The starting design is a helical minibinder of 87 residues, and it has no well-defined position on its target, a DUF4325 domain-containing protein from Nitrospira. All structures and effects on binding described here are computed predictions, not laboratory measurements.

Target sequence: MGNVTGDSPQPEFDLECHGDSVRIRLLRPDFIARSEARRLLANLENVREIIVDFRDVRSVGQGFADEVFRVFTTRHPGIVIHPEHASPPVLAMIKHVRPATPPE

Starting binder: QSKKIRKMSARTAKSILIFNTNILYARRKAKGPASIDEIVDEVMKGFEENAKEFPDEFESPEEKKEYLKELKPLAKEVLKKLLAKSQ

Predicted structure:
Amino acid sequence: MGNVTGDSPQPEFDLECHGDSVRIRLLRPDFIARSEARRLLANLENVREIIVDFRDVRSVGQGFADEVFRVFTTRHPGIVIHPEHASPPVLAMIKHVRPATPPE
Amino acid sequence: QSKKIRKMSARTAKSILIFNTNILYARRKAKGPASIDEIVDEVMKGFEENAKEFPDEFESPEEKKEYLKELKPLAKEVLKKLLAKSQ
């Protein structure tokens, strides 16, 4: 049990809280799976706005993007998620999974 | 994959806890009086539910128990500070 991990893994993301908003800085170059997105969004169901900072991200998988930008926002229509500093390929993936129609 | 699924850093978990405690305190205060215990229970319910959803974030059941055990007193500390500031 005790030596299964390196015990000091780099964090995958960091949070800054500002009023009803959270800023999430992604600290890994790739985010692929839906489970990574669900972990990112865990316990954030009470906020009004989430800003996801992609400055250090090279790529995202379709599952990750779909979970963050379609599934979560559909489940929580009062929460707005904004990407920032996303590269063109990351933005393209986000646009691909995002609902076509913004909420009213 | 040779790497384990990474757990949320302790700093990140504490930040989310503090943030949720502040939000739930403000919501509960706006709806009328609520006890510290009720707010703490609601915050911890969210963390407990997410720990069940992501069991692979923990290296062992003991690590999960320790994670949840350490969060509850922190929520109480945040609420004490919020009550002191509001008075």
């Amino acid at each position: 049990m005790g030596n299964v991990t390196g015990d000091s893994p780099q964090p995958e993301f960091d949070l800054e809280c500002h009023g009803d908003s959270v800023r999430i800085r992604l600290l890994r170059p790739d985010f692929i799976a839906r489970s990574e997105a669900r972990r990112l969004l865990a316990n954030l169901e009470n906020v009004r706005e989430i800003i996801v900072d992609f400055r250090d991200v090279r790529s995202v998988g379709q599952g990750f993007a779909d979970e963050v930008f379609r599934v979560f926002t559909t489940r929580h229509p009062g929460i707005v998620i904004h990407p920032e500093h996303a590269s063109p390929p990351v933005l393209a993936m986000i646009k691909h999974v995002r609902p076509a129609t913004p909420p009213e | 994959q040779s790497k384990k699924i990474r757990k949320m850093s302790a700093r990140t978990a504490k930040s989310i806890l503090i943030f949720n405690t502040n939000i739930l305190y403000a919501r509960r205060k706006a709806k009328g009086p609520a006890s510290i215990d009720e707010i703490v229970d609601e915050v911890m319910k969210g963390f407990e539910e997410n720990a069940k959803e992501f069991p692979d974030e923990f290296e062992s059941p003991e690590e999960k128990k320790e994670y949840l055990k350490e969060l509850k007193p922190l929520a109480k500390e945040v609420l004490k500070k919020l009550l002191a500031k509001s008075q």

Mutations are always in the binder. Each variant is built on and compared with the reference, the best design up to that point.

With Lys4Arg/Ser60Phe, predicted binding is reduced. The variant keeps a positive charge in the first helix and adds an aromatic ring to a loop. Neither it nor the reference docks reliably, so no contact explains the difference.

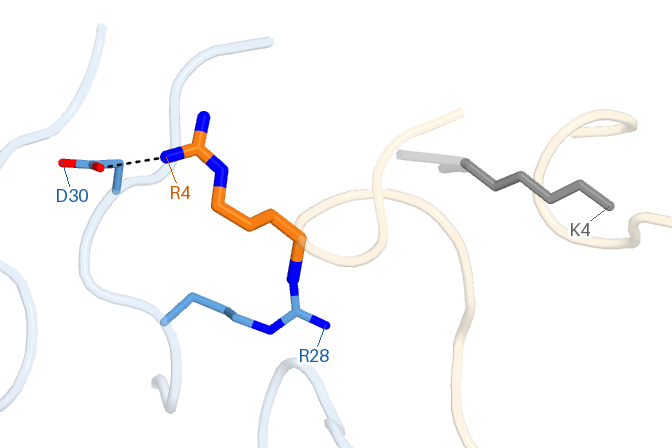
Lys4Arg near target Arg28 and Asp30, with the old binder laid onto the new pose and the old side chain in gray, the new in orange and target residues in blue. Dashes in these pictures mark polar contacts in a single prediction; the text goes by what most predictions agree on, which may be fewer bonds.

Met8Leu/Phe54Leu also reduces predicted binding. Leucine replaces a flexible side chain in the first helix and an aromatic one in a loop, and the binder's position remains uncertain.

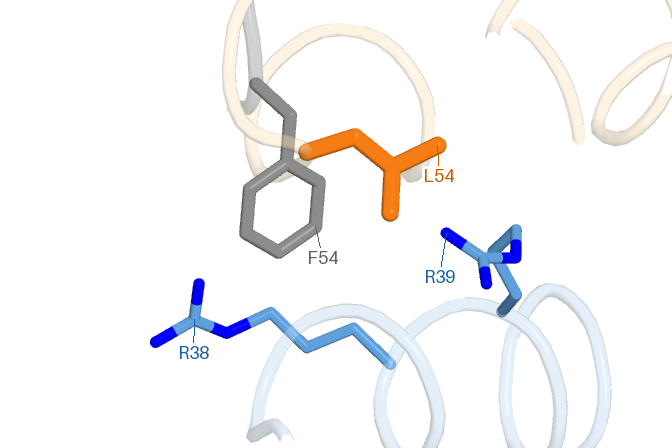
Phe54Leu near target Arg38 and Arg39, with the old binder laid onto the new pose.

For Arg27Ser/Glu57Trp, predicted binding is again reduced. The first helix loses a positive charge and a loop trades an acid for a bulky ring, but without a settled pose the cause cannot be traced.

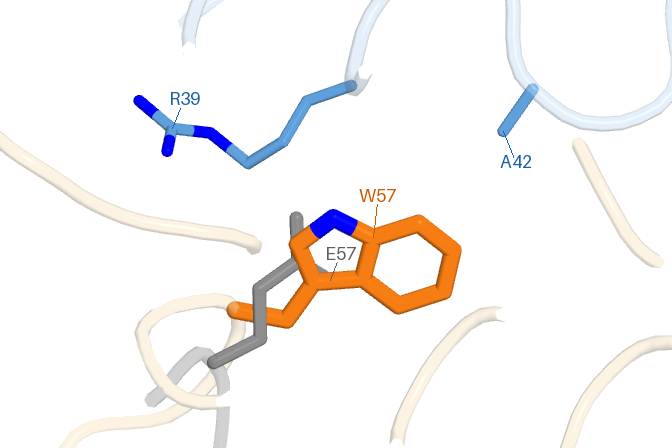
Glu57Trp with target Arg39 and Ala42.

Asn20Ala reduces predicted binding on its own. Alanine suits a helix but lacks the hydrogen-bonding amide of asparagine. Whether this matters is unclear, since neither design has a dependable placement.

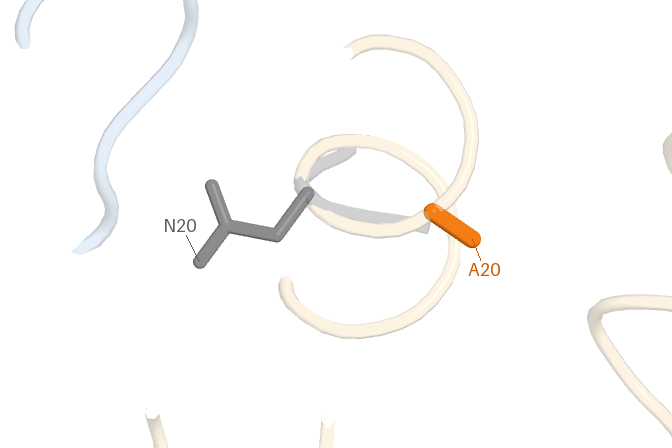
Asn20Ala, with the old binder laid onto the new pose and no target residue close enough to draw.

Ile5Leu/Glu57Ser leaves predicted binding reduced as well. A conservative exchange in the first helix accompanies removal of the loop acid, and the interface stays undefined.

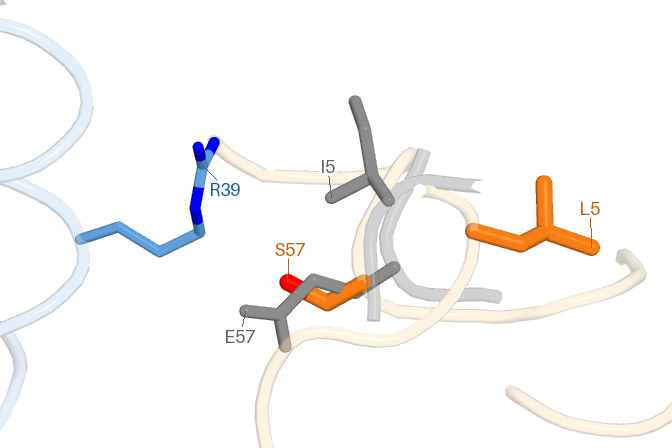
Ile5Leu/Glu57Ser near target Arg39, with the old binder laid onto the new pose.

With Asp56Glu/Glu57Asp, predicted binding is improved. The neighbouring loop acids exchange lengths without altering net charge, and the binder now adopts a defined pose. Asp57 forms a salt bridge with Arg39 on a target helix, while Glu56 has no stable partner. The shorter acid may present its carboxylate better, although the two mutations are not separated. This variant becomes the reference.

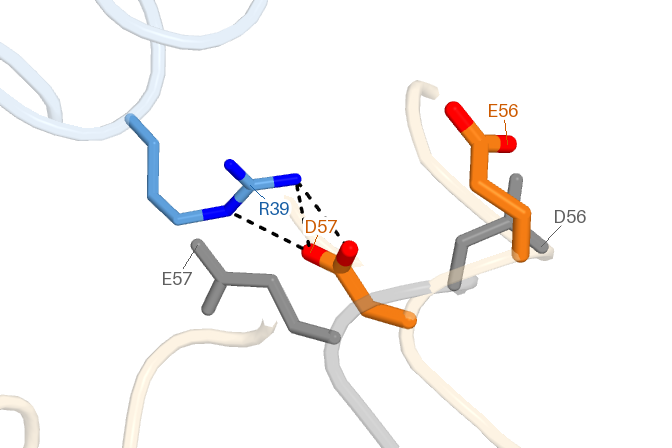
Asp56Glu/Glu57Asp with target Arg39.

Ile5Arg/Met8Tyr/Thr12Ile, all in the first helix, improves predicted binding and is carried forward. Met8 lay against target Arg39, whereas Tyr8 rests on target Phe13 and hydrogen-bonds to target Asn43 and the backbone of Ala42. Its combination of ring and hydroxyl plausibly suits this partly polar surface. Position 12 moves from target Phe13 to Asp14, and position 5 gives up a marginal contact with Arg39. Elsewhere, binder Lys7 comes to lie against that arginine, and binder Ile23 leaves target Val47.

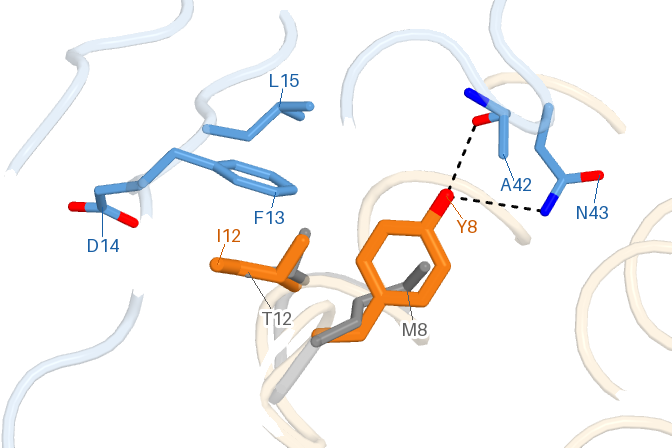
Met8Tyr/Thr12Ile with target Phe13, Asp14, Leu15, Ala42 and Asn43, the old binder laid onto the new pose.

Predicted binding is improved further by Ser15Gln/Asn50Gln, which becomes the reference. Ser15 only grazed target Cys17, while the longer glutamine hydrogen-bonds to the backbone of Leu15 in the same strand, suggesting that reach is useful here. In the second helix, position 50 keeps its contact with target Ala42. Binder Arg6 and Ile12 also gain packing against target Pro9 and Leu15, respectively.

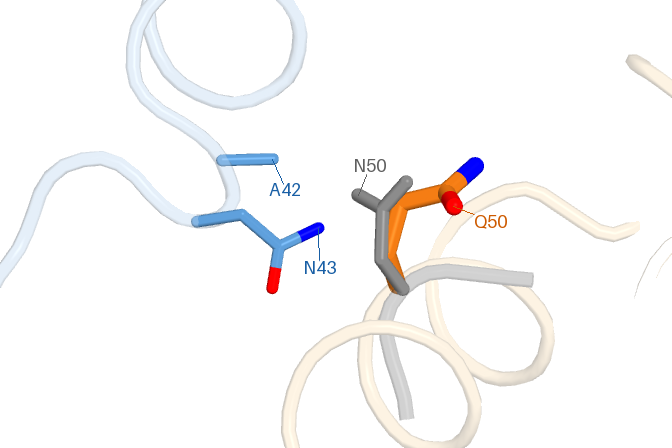
Asn50Gln with target Ala42 and Asn43.

Phe19Tyr/Arg27Met sharply reduces predicted binding, and the defined pose is lost. In the reference, Phe19 lies among target Cys17, Gly19, Asp20, Ser21 and Val47, and Arg27 hydrogen-bonds to the side chain and backbone of target Asn46. The added hydroxyl may be hard to accommodate, and methionine cannot replace arginine's hydrogen bonds. Either could be responsible.

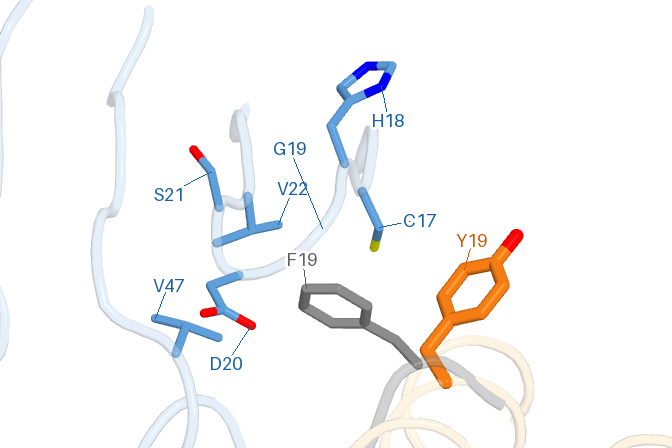
Phe19Tyr with target Cys17, Gly19, Asp20, Ser21 and Val47, the variant laid onto the earlier pose.

With Gln15Leu/Phe47Tyr, predicted binding is greatly reduced and the placement again becomes uncertain. Leucine cannot make the side-chain hydrogen bond from Gln15 to the target's Leu15 backbone. Phe47, in the second helix, meets target Asn43 through packing and its own backbone, and a hydroxyl could disturb that fit.

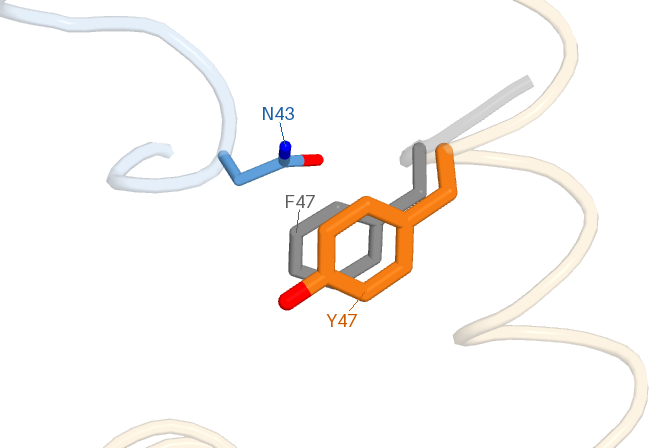
Phe47Tyr with target Asn43, the variant laid onto the earlier pose.

Ile12Phe/Ile16Gly/Asn20Ala likewise reduces predicted binding severely, leaving no reliable pose. These positions line one face of the first helix. Ile12 covers target Phe13 and Leu15, Ile16 meets target Leu15, Asn43 and Leu44, and Asn20 hydrogen-bonds to the backbone of that Asn43. Phenylalanine may crowd the site, glycine removes packing and tends to destabilize helices, and alanine loses the amide. Their individual costs are unknown.

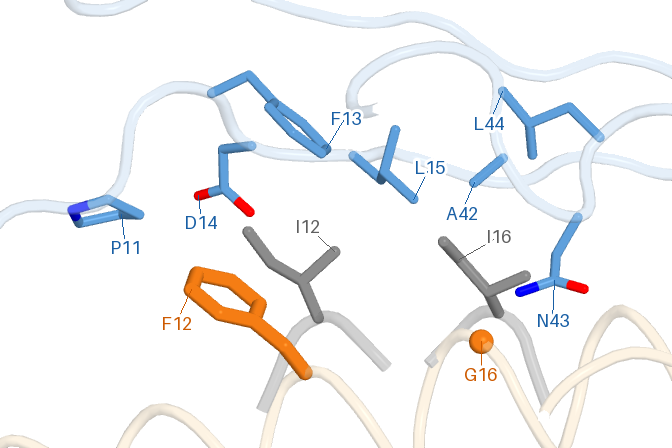
Ile12Phe/Ile16Gly with target Phe13, Leu15, Asn43 and Leu44, the variant laid onto the earlier pose.

Ala26Arg improves predicted binding and is retained. Alanine made no lasting contact, but arginine extends from the first helix to a target loop, forming a salt bridge with Asp20 and a hydrogen bond to the Gly19 backbone. Binder Arg6 loses target Pro9. As a single mutation, it offers direct support for a long, positive side chain opposite this acid.

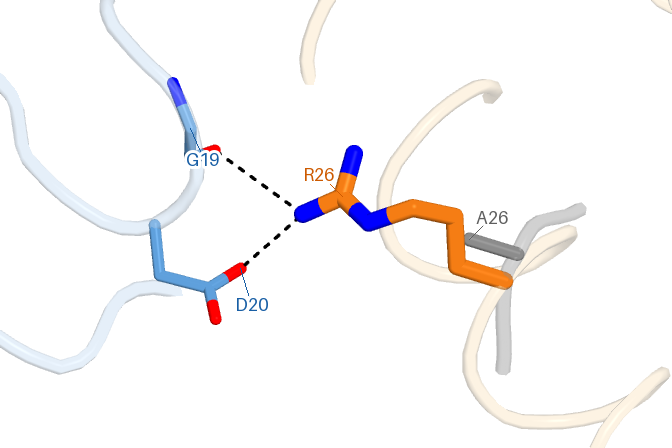
Ala26Arg with target Gly19 and Asp20.

For Gln1Ser/Phe19Leu, predicted binding is improved, giving a new reference. Position 1 has no stable target contact in either form. Leu19 keeps target Cys17 and Val47 but relinquishes Gly19, Asp20 and Ser21. Binder Ile23 gains target Asp20, and Arg27 gains a hydrogen bond to target Asn46. Meanwhile, binder Leu24 leaves that asparagine, and the hydrogen bonds from binder Arg26 to target Gly19 and binder Phe47 to target Asn43 disappear. A smaller hydrophobic residue may seat the helix better, though the contacts alone do not show why.

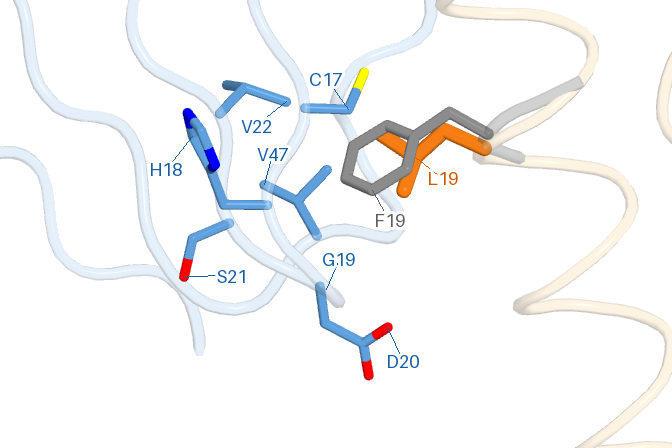
Phe19Leu with target Cys17, Gly19, Asp20, Ser21 and Val47.

Under Ile23Tyr/Arg27Gly, predicted binding is strongly reduced and the pose shifts. Ile23 spans target Asp20, Asn46 and Val47, whereas tyrosine retains only Asn46. Glycine forfeits the hydrogen bonds that Arg27 makes to the same residue. Binder Gln15 finds the backbone of target Cys17, and binder Phe47 loses target Asn43. Every variant that removes Arg27 has fared worse, but each includes another mutation.

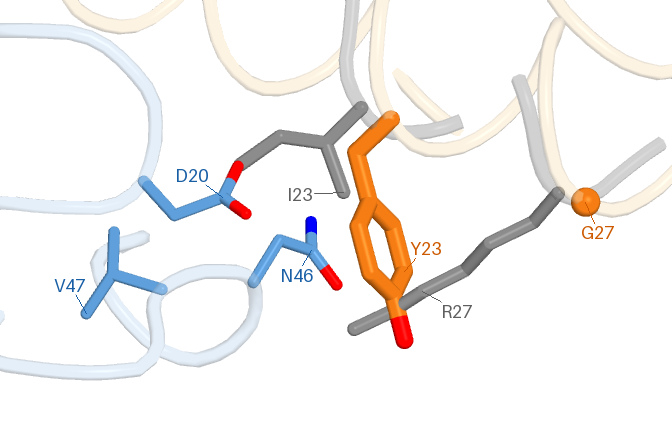
Ile23Tyr/Arg27Gly with target Asp20, Asn46 and Val47.

Asp41Lys/Glu42Lys leaves predicted binding essentially unchanged, and the reference stands. Both positions lie in the second helix and engage no target residue consistently, which probably explains why reversing their charges is tolerated.

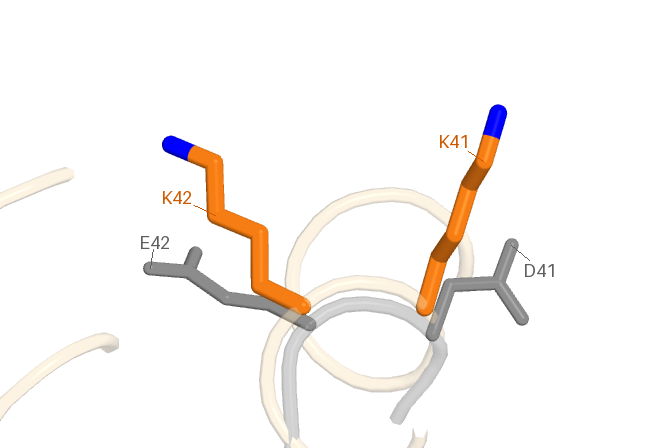
Asp41Lys/Glu42Lys, with no target residue close enough to draw.

Arg5Gln/Ser9Leu/Gln15Lys improves predicted binding and replaces the reference. Positions 5 and 9 have no steady partners before or after. Gln15 had by now kept only slight contact with the target strand, whereas Lys15 lies against its Leu15, hydrogen-bonds to that backbone and forms a salt bridge with Asp14. This makes lysine the likeliest contributor. Binder Asn20 gains a hydrogen bond to target Asn43, while binder Ile12 and Phe47 leave target Asp14 and Asn43, respectively. Binder Arg27 loses its bond to the target's Asn46 side chain and approaches the like-charged Arg48.

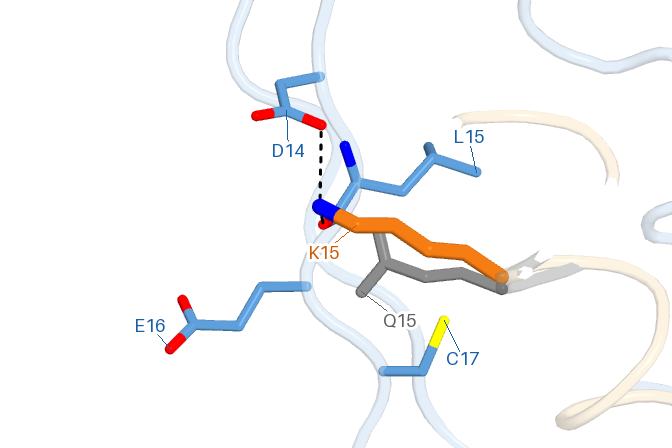
Gln15Lys with target Asp14, Leu15, Glu16 and Cys17.

With Leu24Ile, predicted binding is about the same, and the mutation is not kept. Leu24, back against target Asn46 in the reference, gives way to an isoleucine that only brushes it. Binder Arg27 switches its hydrogen bond from that residue's backbone to its side chain and moves away from target Arg48. These small changes may offset one another.

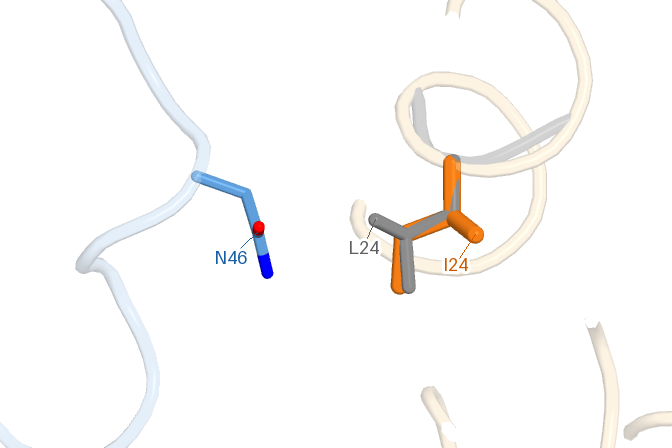
Leu24Ile with target Asn46.

The best design overall is therefore the one produced by Arg5Gln/Ser9Leu/Gln15Lys. Its predicted binding is greatly improved over the start, and its interface is modelled with confidence. Relative to the start, it carries Gln1Ser/Ile5Gln/Met8Tyr/Ser9Leu/Thr12Ile/Ser15Lys/Phe19Leu/Ala26Arg/Asn50Gln/Asp56Glu/Glu57Asp.

Final binder: SSKKQRKYLARIAKKILILNTNILYRRRKAKGPASIDEIVDEVMKGFEEQAKEFPEDFESPEEKKEYLKELKPLAKEVLKKLLAKSQ

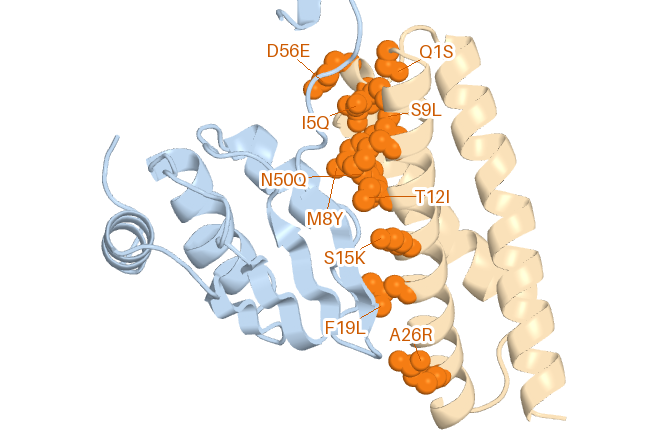
The final complex, with the target in pale blue, the binder in pale orange and side chains that differ from the start as orange spheres.

Against this target, the predictions favor a first helix with an aliphatic face. Binder Ile12, Ile16, Leu19 and Ile23 cover target Phe13, Leu15, Cys17, Leu44 and Val47. At one end, binder Tyr8 now rests on target Pro11 and hydrogen-bonds to the Phe13 backbone. Toward the other, binder Asn20 and Arg27 supply hydrogen bonds to the target loop bearing Asn43 and Asn46.

The predictions also favor matched charges around this core: binder Arg11 and Lys15 opposite target Asp14, and binder Arg26 opposite target Asp20. The target's basic helix is met by acids, with binder Glu53 pairing with Arg38 and binder Glu56 and Asp57 with Arg39, while binder Phe54 lies against both arginines.

The changes to avoid are larger rings at binder positions 12, 19, 23 and 47, glycine at 16 or 27, and loss of the polar side chains at 15, 20 and 27, although most were tried only in combination. Charge at positions 41 and 42, away from the interface, appears to matter little to predicted binding.